Fitting a nanobody to the helix and strands of a DUF3006 protein

This site asks a binder to handle two kinds of chemistry at once. A helical stretch exposes greasy side chains that need covering, while the neighboring strands and loops present acids, bases and backbone groups that need polar partners if they are to give up water. The target is a DUF3006 domain-containing protein from Tissierellia.

Target sequence: MRGIIDRFEGNKVLLEVGKEGILIFDKELFPKNVKEGDVVEYIDGSFVVDEKETKERNQYINNLFKSLIDKEK

Starting nanobody: QVQLQESGGGLVQAGGSLRLSCAASGRTSGIVGMGWFRQAPGKEREFVAAVQLALGIIYYADSVKGRFTISRDNAKNTVFLQMNSLKPEDTAVYYCAGLVLISRTDPGKFDLYWGKGTQVTVSS

Every structure and change in binding described here is a prediction, not a measurement. Numbering runs sequentially along each chain, without an antibody scheme.

At the start, the nanobody's CDR2, framework and part of CDR3 lie along the target's helix, from Asn58 to Glu72. CDR3 also reaches the strands around Asp6 and Glu16, and CDR1 sits beside Arg7. Swaps always refer to the binder, and each round starts from the working design, the best so far.

We begin with T105L in CDR3, where the threonine packs against the target's Glu16 and Gly18 and hydrogen-bonds to both. Predicted affinity is essentially retained, and the working design stays as it is. Leucine gives up the hydrogen bonds but adds packing on Ile4, so the gain and loss may roughly cancel.

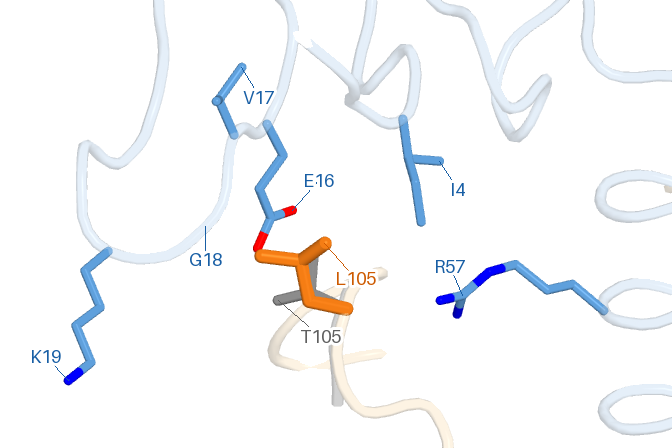
T105L near the target's Ile4, Glu16 and Gly18, with the old side chain gray, the new one orange and target residues blue. Only one of the repeated predictions is pictured each time, with dashes for its possible hydrogen bonds; the text counts only contacts that most of the models share.

Next come S29R in CDR1 and A54F in CDR2, replacing small residues that rest on the target's Arg7 and Asn58, respectively. In a word, the prediction is worse, and the pair is dropped. No reliable pose emerges. Arginine might be repelled by Arg7, or phenylalanine might crowd the helix.

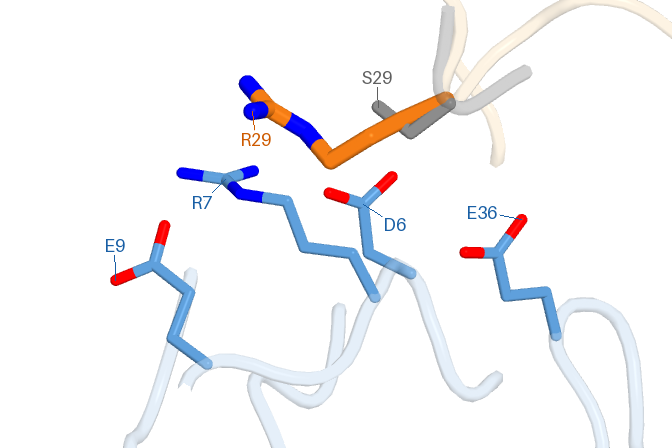
S29R, laid onto the earlier design's pose, near the target's Asp6, Arg7 and Glu36.

S29H is paired with R104Y in CDR3. Ser29 touches the target's Arg7, while Arg104 packs on Ile4 and Asp6, hydrogen-bonds to nearby backbone and forms salt bridges with Asp6 and Glu36. The pair is predicted to enhance affinity, and both swaps enter the working design. His29 still meets Arg7. Tyr104 gives up the salt bridges, but packs across Ile4, Asp6, Glu36 and Gly37, hydrogen-bonds to Glu36 and keeps its backbone bonds to Glu16 and Arg57. The binder's Gly30 also gains a backbone bond to Glu36. A ring with a polar tip may suit this mixed surface, though the credit cannot be divided between the swaps.

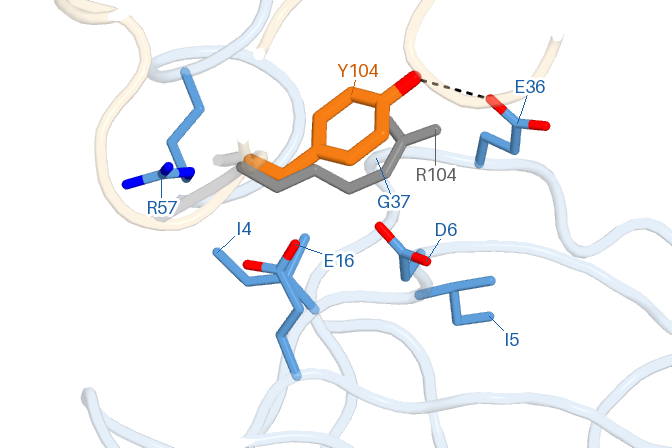
R104Y among the target's Ile4, Asp6, Glu36 and Gly37.

Q52N shortens a CDR2 residue lying on the target's Asn62 and Phe65, and Y104R removes the ring from Ile4, Glu36 and Gly37. Carrying both, the binder is expected to bind less well, so neither stays. Asn52 gains a hydrogen bond to Asn62, and Arg104 recovers the Asp6 salt bridge but leaves Glu36 and Gly37. This fits a preference for tyrosine, although the shorter amide could also be responsible.

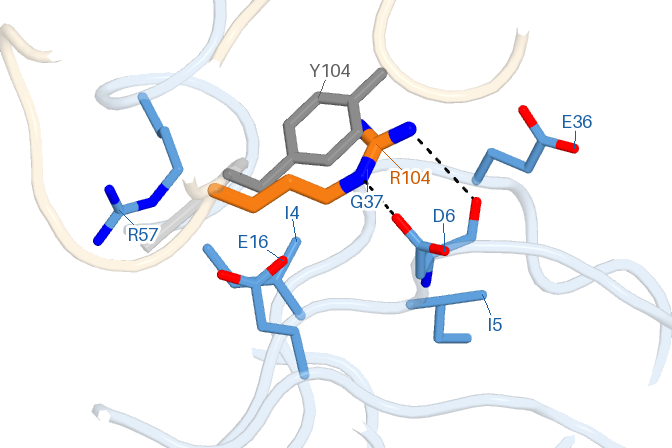
Y104R among the target's Ile4, Asp6, Glu36 and Gly37.

G33A adds a methyl group in CDR1, where glycine only grazes the target's Phe65. Predicted affinity falls, and glycine stays. Alanine does pack on Phe65, so the contacts don't explain the loss. Perhaps the position needs glycine's backbone freedom or lack of bulk.

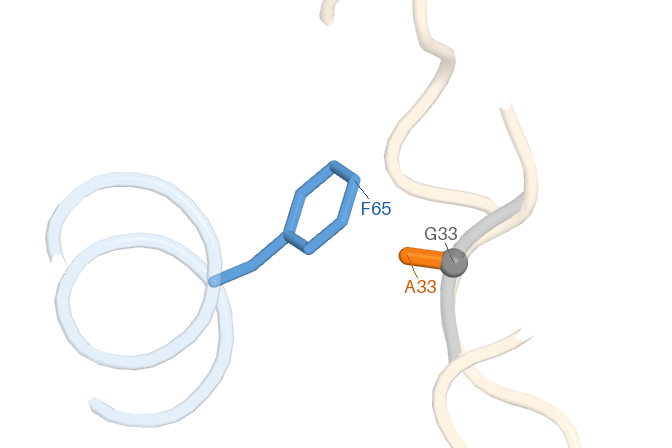
G33A beside the target's Phe65.

Y59L and T105K follow. Tyr59 in CDR2 hydrogen-bonds to the target's Asn62 and covers Phe65, Lys66 and Ile69, while Thr105 bonds to Glu16. The computed verdict is much worse, and both are discarded. Leu59 scarcely reaches Ile69, and Lys105 merely brushes Gly18, with no salt bridge to Glu16. Two attachment points are lost together, and either could account for the drop.

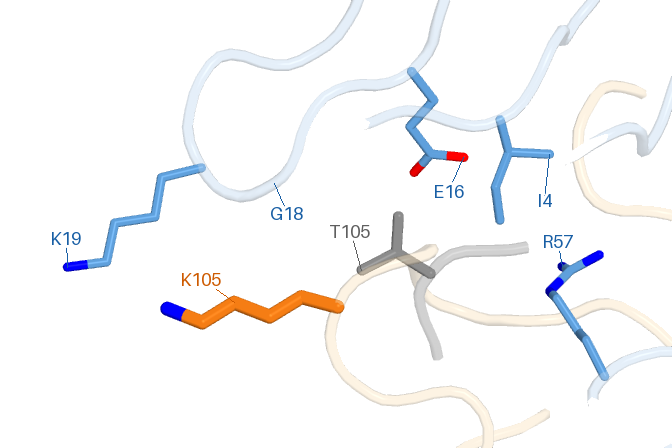
T105K near the target's Glu16, Gly18 and Lys19.

Then come I31Y, at a CDR1 position with no lasting target contact, and L99I, where the CDR3 leucine lies on the target's Phe65 and Leu68. The pair is predicted to reduce affinity sharply and is set aside. Tyr31 finds no steady partner and Ile99 keeps the same neighbors, so the contacts offer little explanation. Either swap might disturb its own loop.

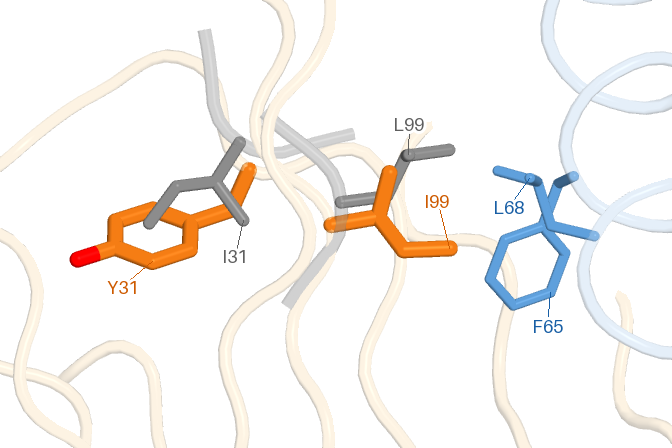
L99I and I31Y, with the target's Phe65 and Leu68.

L55S and L99R replace two leucines, one in CDR2 against the target's Asn58 and Gln59, the other against Phe65 and Leu68. With these, modelled binding is severely impaired, and both leucines stay. The complex has no dependable pose. Burying a charge against the greasy helix face is a plausible cost, as is the packing that serine would give up.

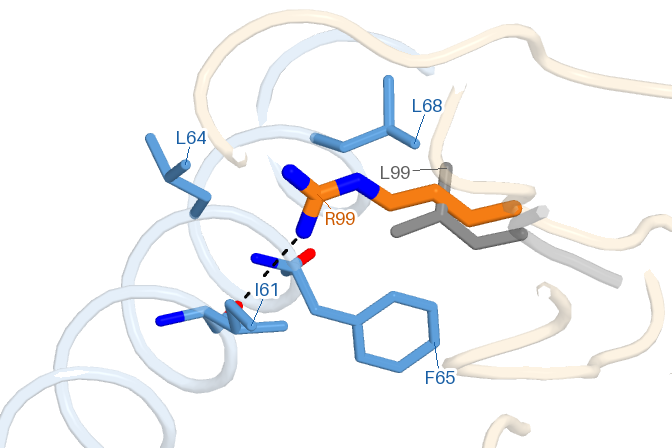
L99R near the target's Ile61, Leu64, Phe65 and Leu68.

F110L changes a CDR3 ring that spans the target's Leu64 and Leu68. Computed affinity is diminished, so phenylalanine remains. Leucine touches only Leu64, which suggests that this position needs reach as well as hydrophobicity.

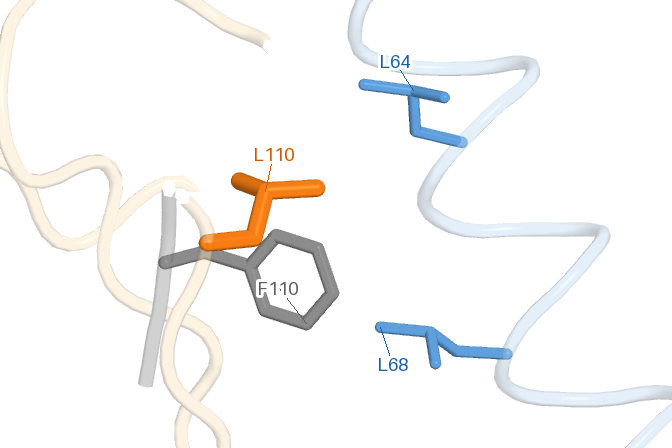
F110L beside the target's Leu64 and Leu68.

G30P and I31P put consecutive prolines into CDR1, where Gly30 bonds through its backbone to the target's Glu36 and Ile31 has no regular partner. The forecast is far worse, and the pair is rejected. No convincing pose is found. Proline lacks an amide hydrogen and restricts the backbone, so it may remove the Glu36 bond or distort the loop.

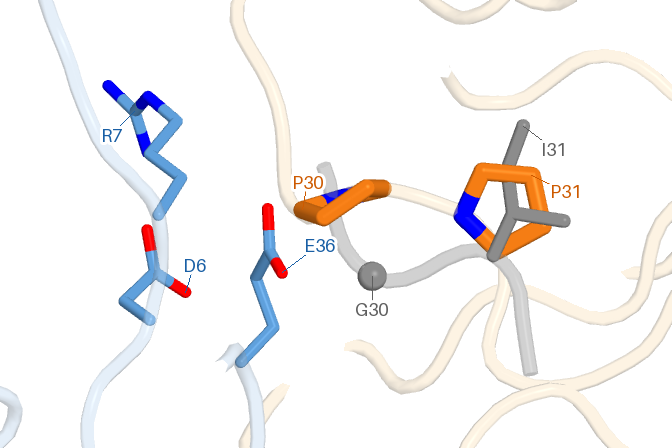
G30P and I31P near the target's Asp6, Arg7 and Glu36.

I31H and L55H place histidines at that same unengaged CDR1 position and at the leucine resting on the target's Asn58 and Gln59. The pair is predicted to lower affinity and is not kept. His31 stays unengaged. His55 hydrogen-bonds to Asn58 but leaves Gln59, and the binder's Ala54 loses Asn58. The new bond may not repay the lost packing, though His31 could contribute.

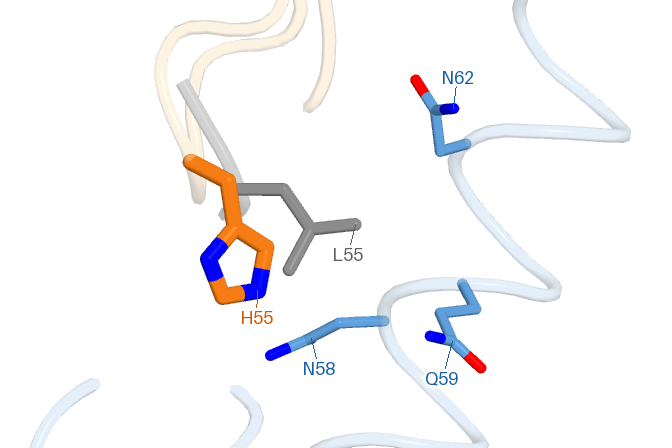
L55H beside the target's Asn58, Gln59 and Asn62.

L55I alone changes the branching of the side chain on the target's Asn58 and Gln59. With isoleucine, the binder is expected to bind more weakly, so leucine stays. Again the Gln59 contact goes, as does Ala54's contact with Asn58. Since size and greasiness hardly change, leucine's shape is probably what matters.

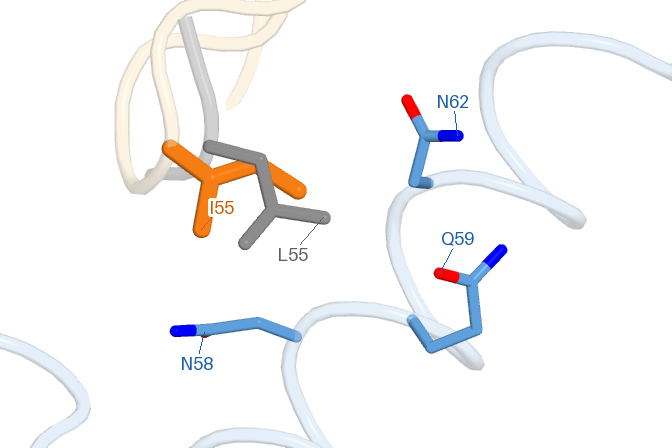
L55I beside the target's Asn58, Gln59 and Asn62.

G33S and Y104W enlarge the glycine by the target's Phe65 and the tyrosine bonded to Glu36. Predicted affinity drops steeply, and neither is adopted. There is no trustworthy pose to inspect. Serine may share alanine's difficulty at position 33, while tryptophan lacks the hydroxyl and may be too broad.

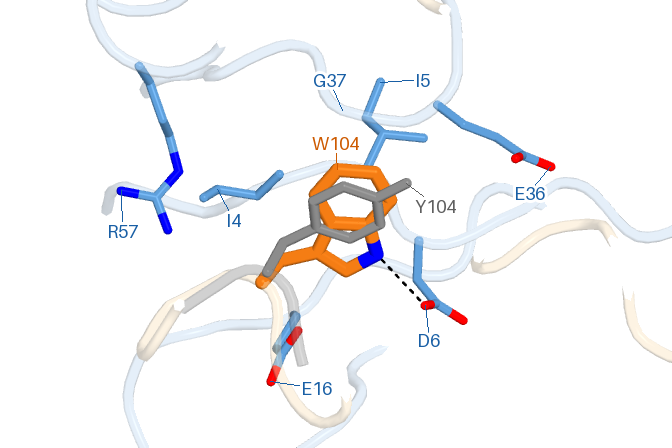
Y104W among the target's Ile4, Asp6, Glu36 and Gly37.

H29S restores serine against the target's Arg7, and L55D puts an acid in place of the leucine on Asn58 and Gln59. The prediction comes out much worse, leaving the working design unchanged. The pose is again uncertain. A short, charged side chain seems unlikely to reproduce leucine's packing, but losing histidine may matter too.

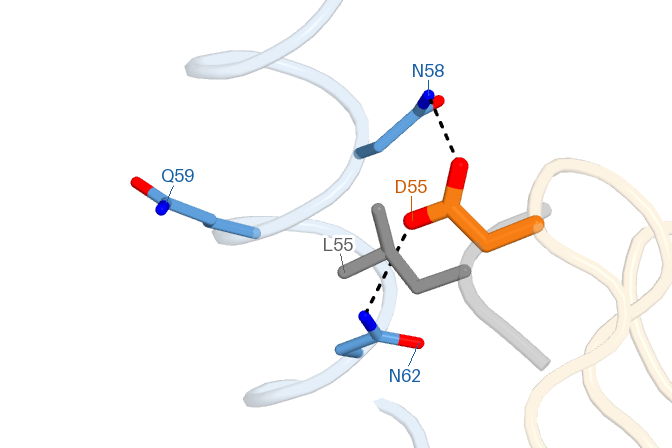
L55D near the target's Asn58, Gln59 and Asn62.

T105R replaces the threonine hydrogen-bonded to the target's Glu16. The swap is predicted to enhance affinity and joins the working design. Arginine keeps the backbone bond, forms a salt bridge with Glu16, packs along Lys19 and Glu20, and hydrogen-bonds to the backbone of Val17, Gly18, Lys19 and Gly21. Its flat guanidinium can donate bonds in several directions, which probably suits this turn. Leucine cannot do that, and lysine, tested alongside Y59L, made no such network.

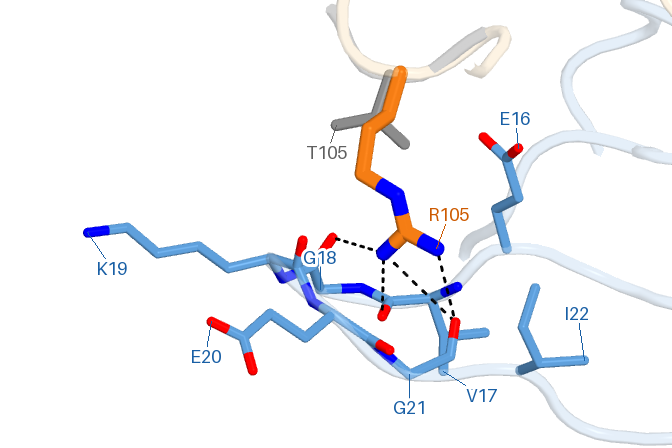
T105R with the target's Glu16 and the stretch from Val17 to Ile22.

S103T and G108R both fall in CDR3, where Ser103 just brushes the target's Glu16 and Gly108 has no stable partner. Carrying them, the binder improves in predicted binding, and both are kept. Thr103 still only brushes Glu16, and Arg108 grazes Tyr60, so direct contacts don't explain the gain. A steadier loop or added positive charge near the target's acids might.

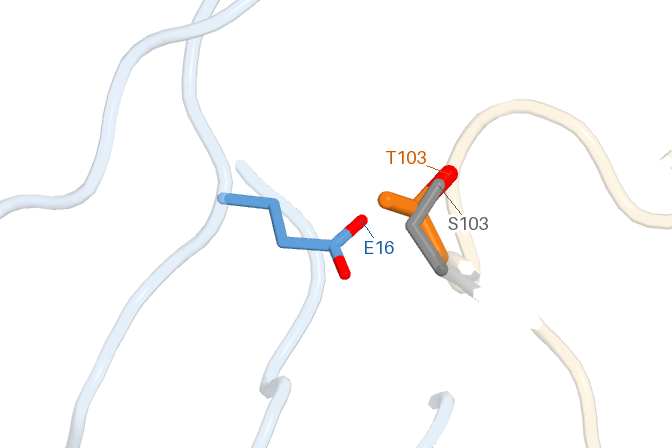
S103T beside the target's Glu16.

The best design overall carries S29H, S103T, R104Y, T105R and G108R. It is predicted to bind far better than the starting nanobody, and its interface is modelled with confidence.

Final sequence: QVQLQESGGGLVQAGGSLRLSCAASGRTHGIVGMGWFRQAPGKEREFVAAVQLALGIIYYADSVKGRFTISRDNAKNTVFLQMNSLKPEDTAVYYCAGLVLITYRDPRKFDLYWGKGTQVTVSS

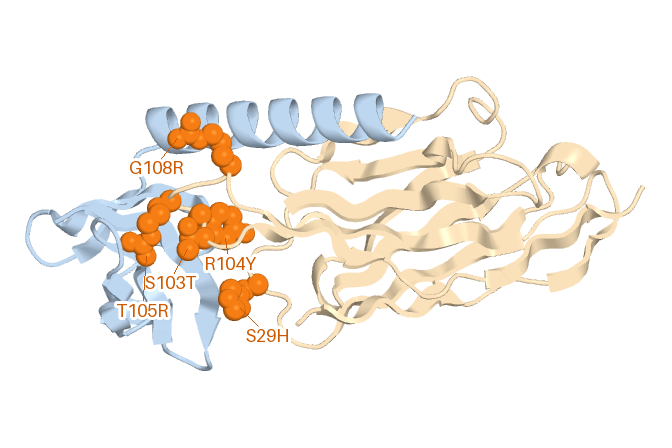
The final complex, target pale blue and binder pale orange, with side chains that differ from the start as orange spheres.

On the target's helix, the predictions favor closely fitted, largely hydrophobic cover. The binder's Phe110 spans Leu64 and Leu68, Leu55 fits against Asn58 and Gln59, and glycine is preferred at 33, beside Phe65. Leu99 on Phe65 and Leu68, and Tyr59 from Asn62 to Ile69, look worth keeping, though they were only changed in pairs. The framework's Phe47 on Ile69 and Arg45 salt bridge to Glu72 persist but were never tested.

At the strands, the predictions favor arginine at binder position 105, engaging the target's Glu16 and the adjoining backbone. Tyr104 against Ile4 and Glu36, His29 beside Arg7, and Thr103 with Arg108 are supported only as parts of paired swaps. They argue against shrinking or reshaping the residues that cover the helix and, less certainly, against charges at 55 or 99 and prolines in CDR1. An added hydrogen bond or salt bridge is no assurance of better predicted binding when packing is lost along with it.